# Shaping a minibinder for a Panagrolaimus VWFA domain

The starting design is a 64-residue minibinder with a helix and several strands, and it has no well-defined position on its target, a VWFA domain-containing protein from Panagrolaimus. Nothing here was made or assayed; all structures and binding effects are computed.

Target sequence: MSTVTDMPYLPCQSWISFSYDDSYALENANYRAQMSFISSAITNINYPDRLRVNGVFTNVASFNSHQTISQMQAEIISVQQTAISYSLLQEFGNLLTDVKTIENNQNWTIGALIFISDTSDSALANANIFFSQLPPSVKITFVLLGPTTESTKLTQFSTNFIYWKDFSQPQPDSWDTLSYAAFGCQQ

Starting binder: MKKRTLTVGSVPAENVAEIIAAADRFFDARDALPPEIKPRITSSRVRYDPETGRYSFIIEYEED

Predicted starting complex, target first:
Amino acid sequence: MSTVTDMPYLPCQSWISFSYDDSYALENANYRAQMSFISSAITNINYPDRLRVNGVFTNVASFNSHQTISQMQAEIISVQQTAISYSLLQEFGNLLTDVKTIENNQNWTIGALIFISDTSDSALANANIFFSQLPPSVKITFVLLGPTTESTKLTQFSTNFIYWKDFSQPQPDSWDTLSYAAFGCQQ
Amino acid sequence: MKKRTLTVGSVPAENVAEIIAAADRFFDARDALPPEIKPRITSSRVRYDPETGRYSFIIEYEED
Repeated sequence: MSTVTDMPYLPCQSWISFSYDDSYALENANYRAQMSFISSAITNINYPDRLRVNGVFTNVASFNSHQTISQMQAEIISVQQTAISYSLLQEFGNLLTDVKTIENNQNWTIGALIFISDTSDSALANANIFFSQLPPSVKITFVLLGPTTESTKLTQFSTNFIYWKDFSQPQPDSWDTLSYAAFGCQQ
Repeated sequence: MKKRTLTVGSVPAENVAEIIAAADRFFDARDALPPEIKPRITSSRVRYDPETGRYSFIIEYEED
């Protein structure tokens, strides 16, 4: 008899999505730092079927993947940086398609972190096409990778920003105070 | 268990609404099935081909 089904949801009762930046806009060392951080950030999330971790091009886990956290962490560390360019349209499209796979309407918030190293016009082109289809339960937080990203170009999509300007730091700026809301939790 | 892939597209940016609608029809048809025969989605994504400027919707799933 298992008691796992009685455990509270950690950090809270939400769907959690990491949309990582696997584009060549991000230097490979910084891509690896991003992936190491994501692997660490999911360590204490339980009920892993509610967790999504996918990039512009590569896939680690969609919702209801039936993977364990350890299996996801192993794949996160090994997955290759393969996207020739960053595309927010593709990040939103990939997120939308995974959100559509959620079969029941439990009305949970979907805490969606989107990592982005390229905020040029071409990287953001047509993003509204899929963004406009996201249900209101999706709460977007951008993790701005590096010193050249321009948060002001993203405000039509979300004003929730986490900055990671210095990759010698093991995690984004203010992560400990901002992650709860980014995971879709009520404060 | 049989693995399958549904690909919708390839369409230019101005036509991506078509692949969204086709994906919705696939998910609506799946959600209407009894649980015991309902395909299990293992991956779903949009792919962009920068050489052609075209988008595809790709669903991977398993069924008995």

Each candidate carries substitutions in the incumbent, the best binder so far.

## 1. R40H and R45M

R40H and R45M, both in strand 2, are together predicted to stabilize the complex greatly. A defined pose appears: H40 hydrogen-bonds to the backbone of target N64 and rests against target S65 and H66, while M45 lies on target F57 and N94. Flexible, nonpolar methionine plausibly suits that aromatic ring, though the credit cannot be divided. This candidate becomes the incumbent.

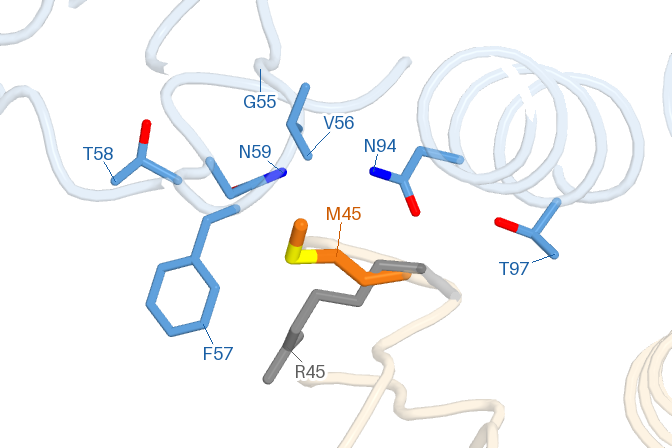
R45M near target F57, T58 and N94, with the old side chain gray, the new one orange and target residues blue. These views use one predicted model apiece and draw its polar contacts as dashes; only those that persist from model to model count as bonds in the text.

## 2. A17V and F57Y

With A17V in the helix and F57Y in strand 3, predicted affinity falls sharply. Binder A17 grazed target I129 and binder F57 leaned on target T97, but the candidate has no reliable pose. Either the branched valine or the added hydroxyl could be responsible.

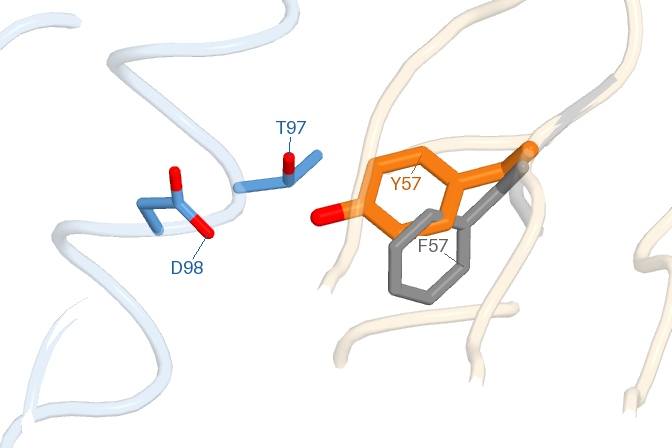
F57Y, overlaid on the earlier pose, beside target T97 and D98.

## 3. I20L and Y55F

The pairing of I20L and Y55F is predicted to be harmful. In the helix, L20 keeps target L96 and Q133 but trades F130 for K100. In strand 3, F55 lacks tyrosine's hydroxyl and exchanges target Q90 for F130, keeping L89. Binder S44 also loses its hydrogen bond to the backbone of target D98, so weaker polar contact may contribute.

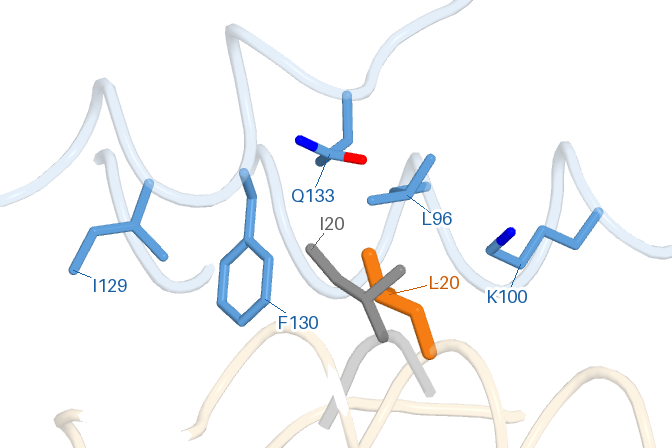
I20L among target L96, K100, F130 and Q133.

## 4. F27Y and S43L

F27Y and S43L are expected to hurt badly, and the binder shifts. The helix's ring at 27 moves from target K100 and T101 to L96, T97 and K100, while strand position 43 still touches target N59. Binder V16 and I20 leave target F130 as binder A23 and F57 reach it. The larger side chains may not fit the earlier arrangement.

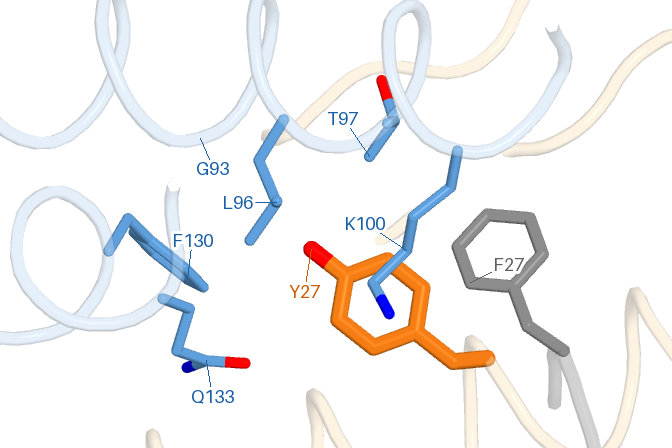
F27Y, with the old binder overlaid on the new pose, near target L96, T97 and K100.

## 5. S44D and R47K

Introducing S44D and R47K into strand 2 is predicted to be severely damaging, leaving no dependable pose. S44 had hydrogen-bonded to target T97 and D98, and R47 to the backbone of target F57. Aspartate could repel D98, and lysine may not reproduce arginine's hydrogen bonding.

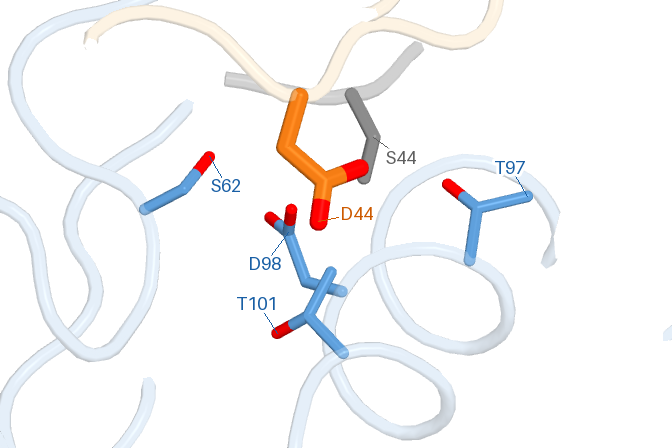
S44D, overlaid on the earlier pose, near target T97 and D98.

## 6. A17I and R30Q

Predicted affinity drops steeply with the helix substitutions A17I and R30Q, and the binder's placement becomes uncertain. Isoleucine adds bulk where alanine just reached target I129. Glutamine, shorter than arginine and neutral, may miss the hydrogen bond R30 made to the backbone of target T101.

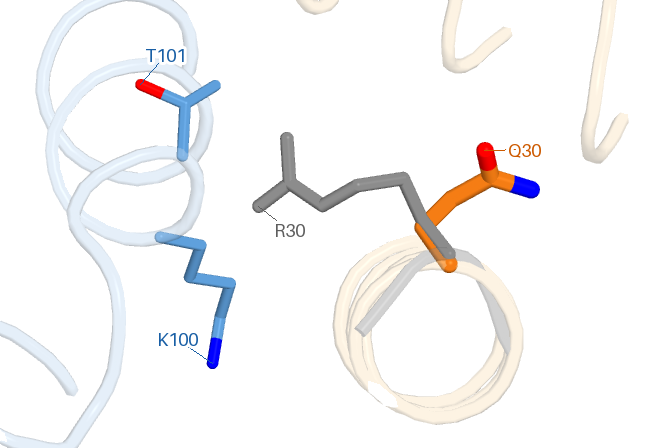
R30Q, overlaid on the earlier pose, beside target K100 and T101.

## 7. I20L

On its own, I20L is predicted to destabilize the complex. Leucine meets the same target residues as isoleucine: L96, F130 and Q133. The contacts therefore do not explain the loss, although it shows that candidate 3 need not owe its result to Y55F.

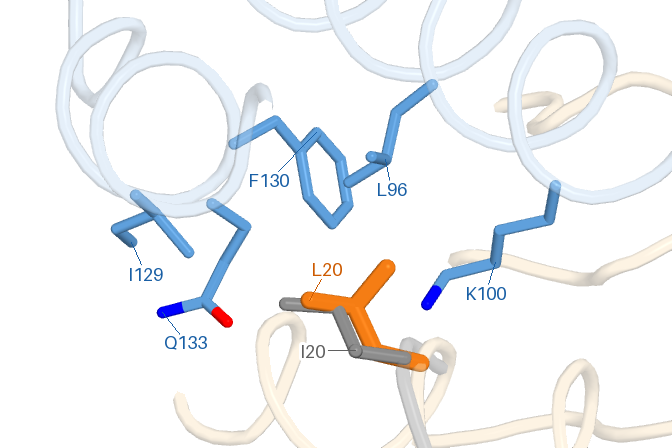
I20L facing target L96, F130 and Q133.

## 8. M45K

M45K alone is predicted to be very harmful. Methionine lay against target F57 and N94; with lysine, no clear pose remains. The starting design, with arginine here, also lacked one, suggesting that this site disfavors a long, positively charged side chain.

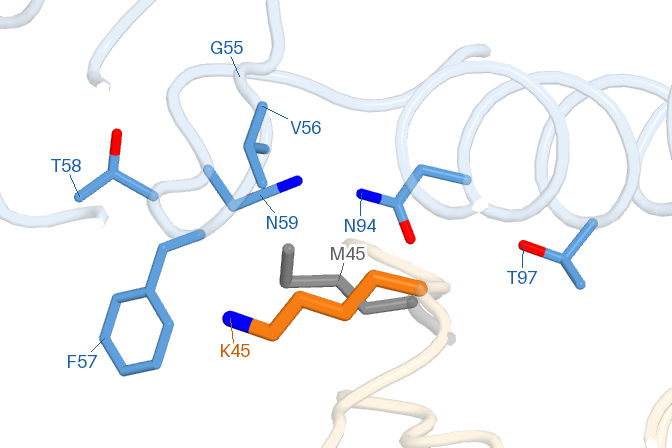
M45K, overlaid on the earlier pose, near target F57 and N94.

## 9. R30L and F57M

Together, R30L and F57M are predicted to destabilize the complex severely, and the pose is lost. Leucine's side chain cannot replace R30's hydrogen bond to the backbone of target T101, and methionine removes the binder ring that met target T97. Their separate effects are unknown.

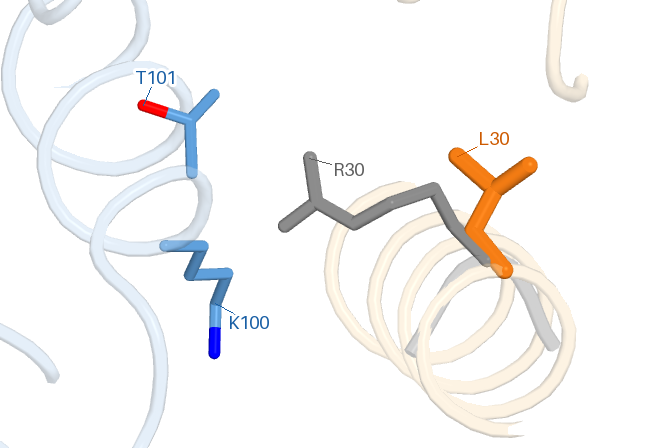
R30L, overlaid on the earlier pose, beside target K100 and T101.

## 10. A23M

The helix substitution A23M is predicted to be highly advantageous. Alanine scarcely reached target T97 and K100, whereas methionine nestles against both and against L96, probably filling vacant space. Binder R30 gains a hydrogen bond to the backbone of target K100, and the backbone of binder V46 gains one to target Q90, although S44 loses its bond to the backbone of target D98. The incumbent now carries H40, M45 and M23.

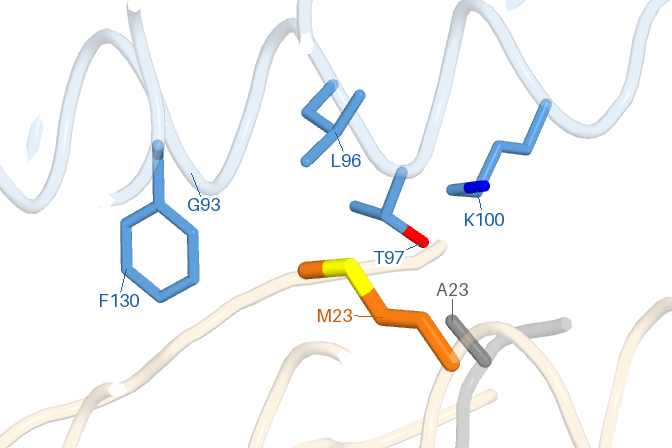
A23M among target L96, T97 and K100.

## 11. D24E and S44H

Combining D24E with S44H is expected to hurt. In the helix, E24 preserves the salt bridge to target K100. H44 keeps hydrogen bonds to target T97 and D98 and extends to T101. However, binder R30 loses its bond to the backbone of target K100, and binder K38 its salt bridge to target E103. These losses may outweigh the extra packing.

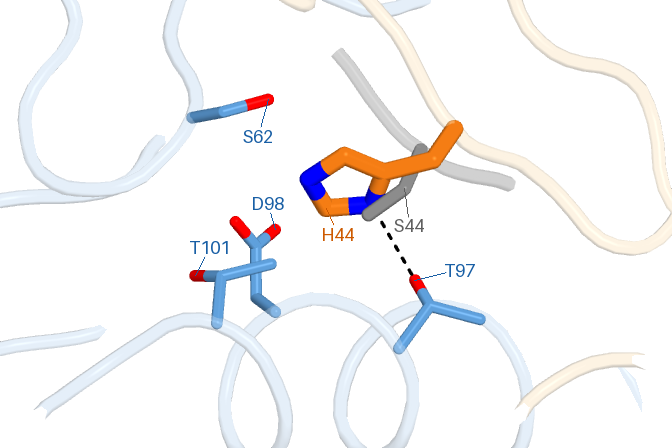
S44H near target T97, D98 and T101.

## 12. S43F and Y55L

Under S43F and Y55L, predicted affinity falls a long way. F43 presses on target N59, which serine only brushed, while the smaller L55 keeps target L89 but loses Q90. Binder V16 and I20 also leave target F130, and M23 leaves target T97, suggesting a less well seated helix.

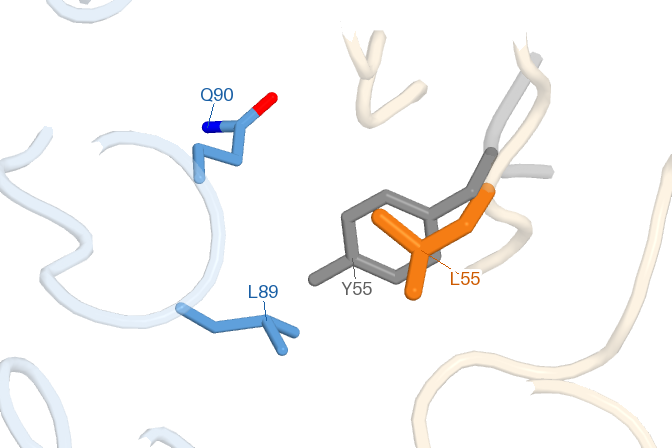
Y55L beside target L89 and Q90.

## 13. I20L and F57L

With I20L and F57L, predicted affinity rises. Both leucines keep their predecessors' partners: target F130 and Q133 for position 20, and target T97 for position 57. Binder M45 additionally reaches target T58 and N59, while S44 loses its hydrogen bond to target D98. Since I20L was unfavorable earlier, either F57L or the presence of M23 may make the difference. Both leucines join the incumbent.

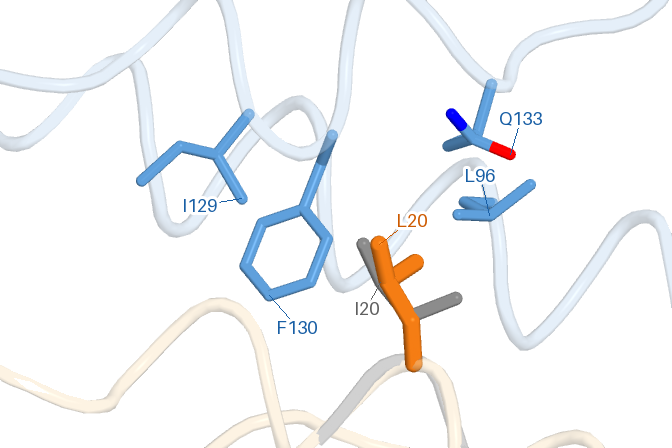
I20L near target F130 and Q133.

## 14. A17V and M23N

A17V and M23N are predicted to be very damaging, and no trustworthy pose survives. Short, polar asparagine seems a poor replacement for a methionine spanning target L96, T97, K100 and F130. Valine also adds bulk near target I129, so the cause is not isolated.

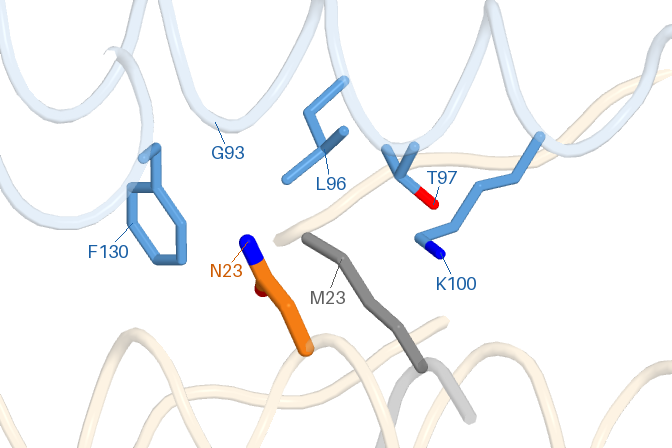
M23N, overlaid on the earlier pose, among target L96, T97, K100 and F130.

## 15. L20W and H40M

The combination of L20W and H40M is predicted to destabilize the complex strongly. Tryptophan adds target L96 to F130 and Q133, but M40 makes no lasting contact, forfeiting histidine's hydrogen bond to target N64 and its packing on H66. Binder R30 loses its bond to target K100, and L57 leaves target T97. The larger ring apparently cannot compensate.

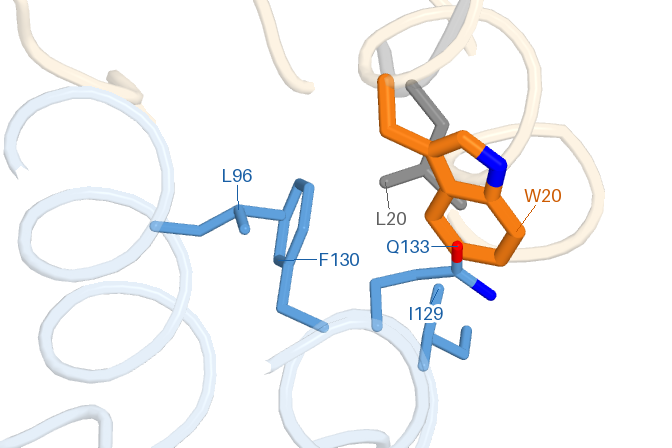
L20W among target L96, F130 and Q133.

## 16. N15K and R30H

N15K and R30H are expected to hurt greatly, with the pose again undefined. Binder N15, in a loop, had no persistent target contact. R30 bonded to the backbone of target K100 and T101 and formed a salt bridge with E103. Shorter, mostly neutral histidine is thus the likelier cause.

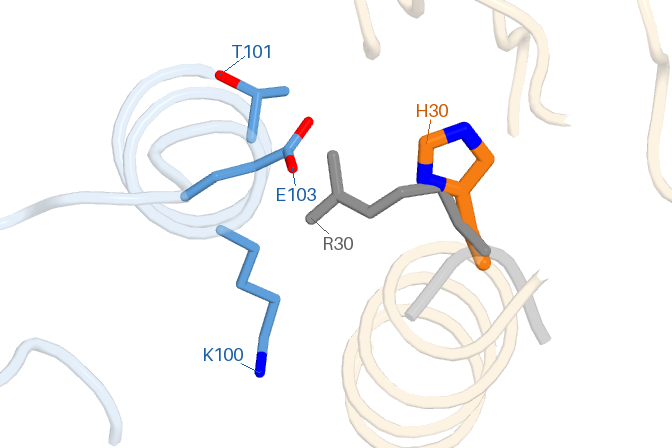
R30H, overlaid on the earlier pose, near target K100, T101 and E103.

## 17. F27L

F27L is predicted to be harmful. Leucine still touches target K100 and T101, but neighboring helix contacts rearrange: binder V16 trades target L89 for I129, I19 leaves target F130, and L20 replaces M23 against target L96. Phenylalanine's broader ring may help hold the helix in place.

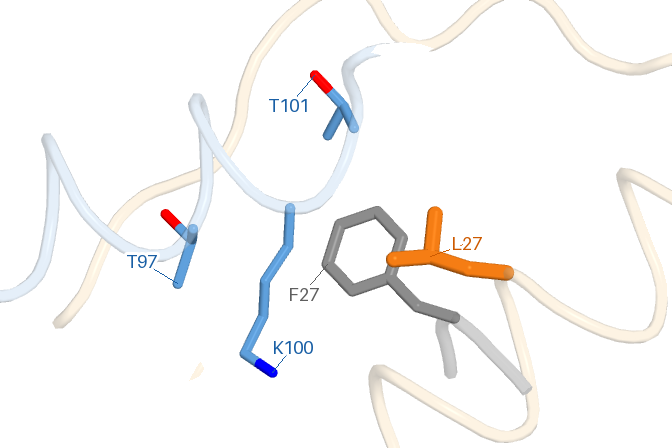
F27L beside target K100 and T101.

## The resulting design

Candidate 13 is the best overall, carrying I20L, A23M, R40H, R45M and F57L. It has a confidently modelled interface and is predicted to bind far better than the start.

Final binder: MKKRTLTVGSVPAENVAEILAAMDRFFDARDALPPEIKPHITSSMVRYDPETGRYSLIIEYEED

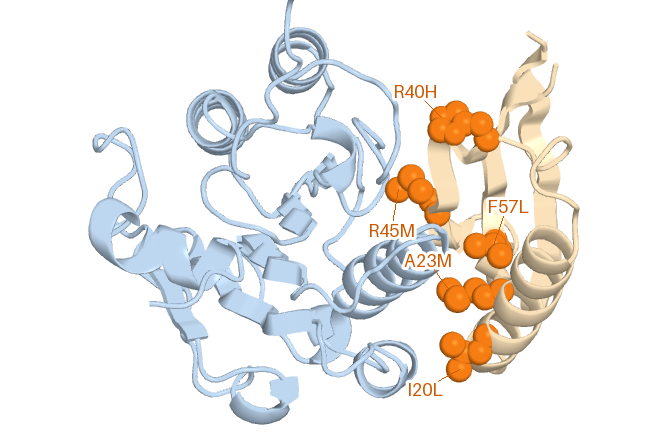
The final complex, with the target pale blue, the binder pale orange and side chains that differ from the start as orange spheres.

## What the target wants

The predictions favor nonpolar side chains along the binder's helix: V16, I19, L20 and M23 gather around target F130, with M23 also covering L96, T97 and K100, and F27 resting on K100 and T101. Charged partners border this patch, with binder D24 meeting target K100, and binder R30 and K38 meeting target E103.

On the strands, the predictions favor methionine at 45 against target F57, and hydrogen bonding from H40, S44, the V46 backbone and R47 to target N64, T97, Q90 and N94, and F57, respectively. Binder Y55 covers target L89 and Q90, and L57 meets target T97.

The clearest substitutions to avoid are lysine at 45 and leucine at 27, each unfavorable alone in the models, while leucine at 20 depends on its context. Enlarging A17 or S43 and replacing R30 or S44 always fared poorly too, but only in paired substitutions, so those warnings are less certain.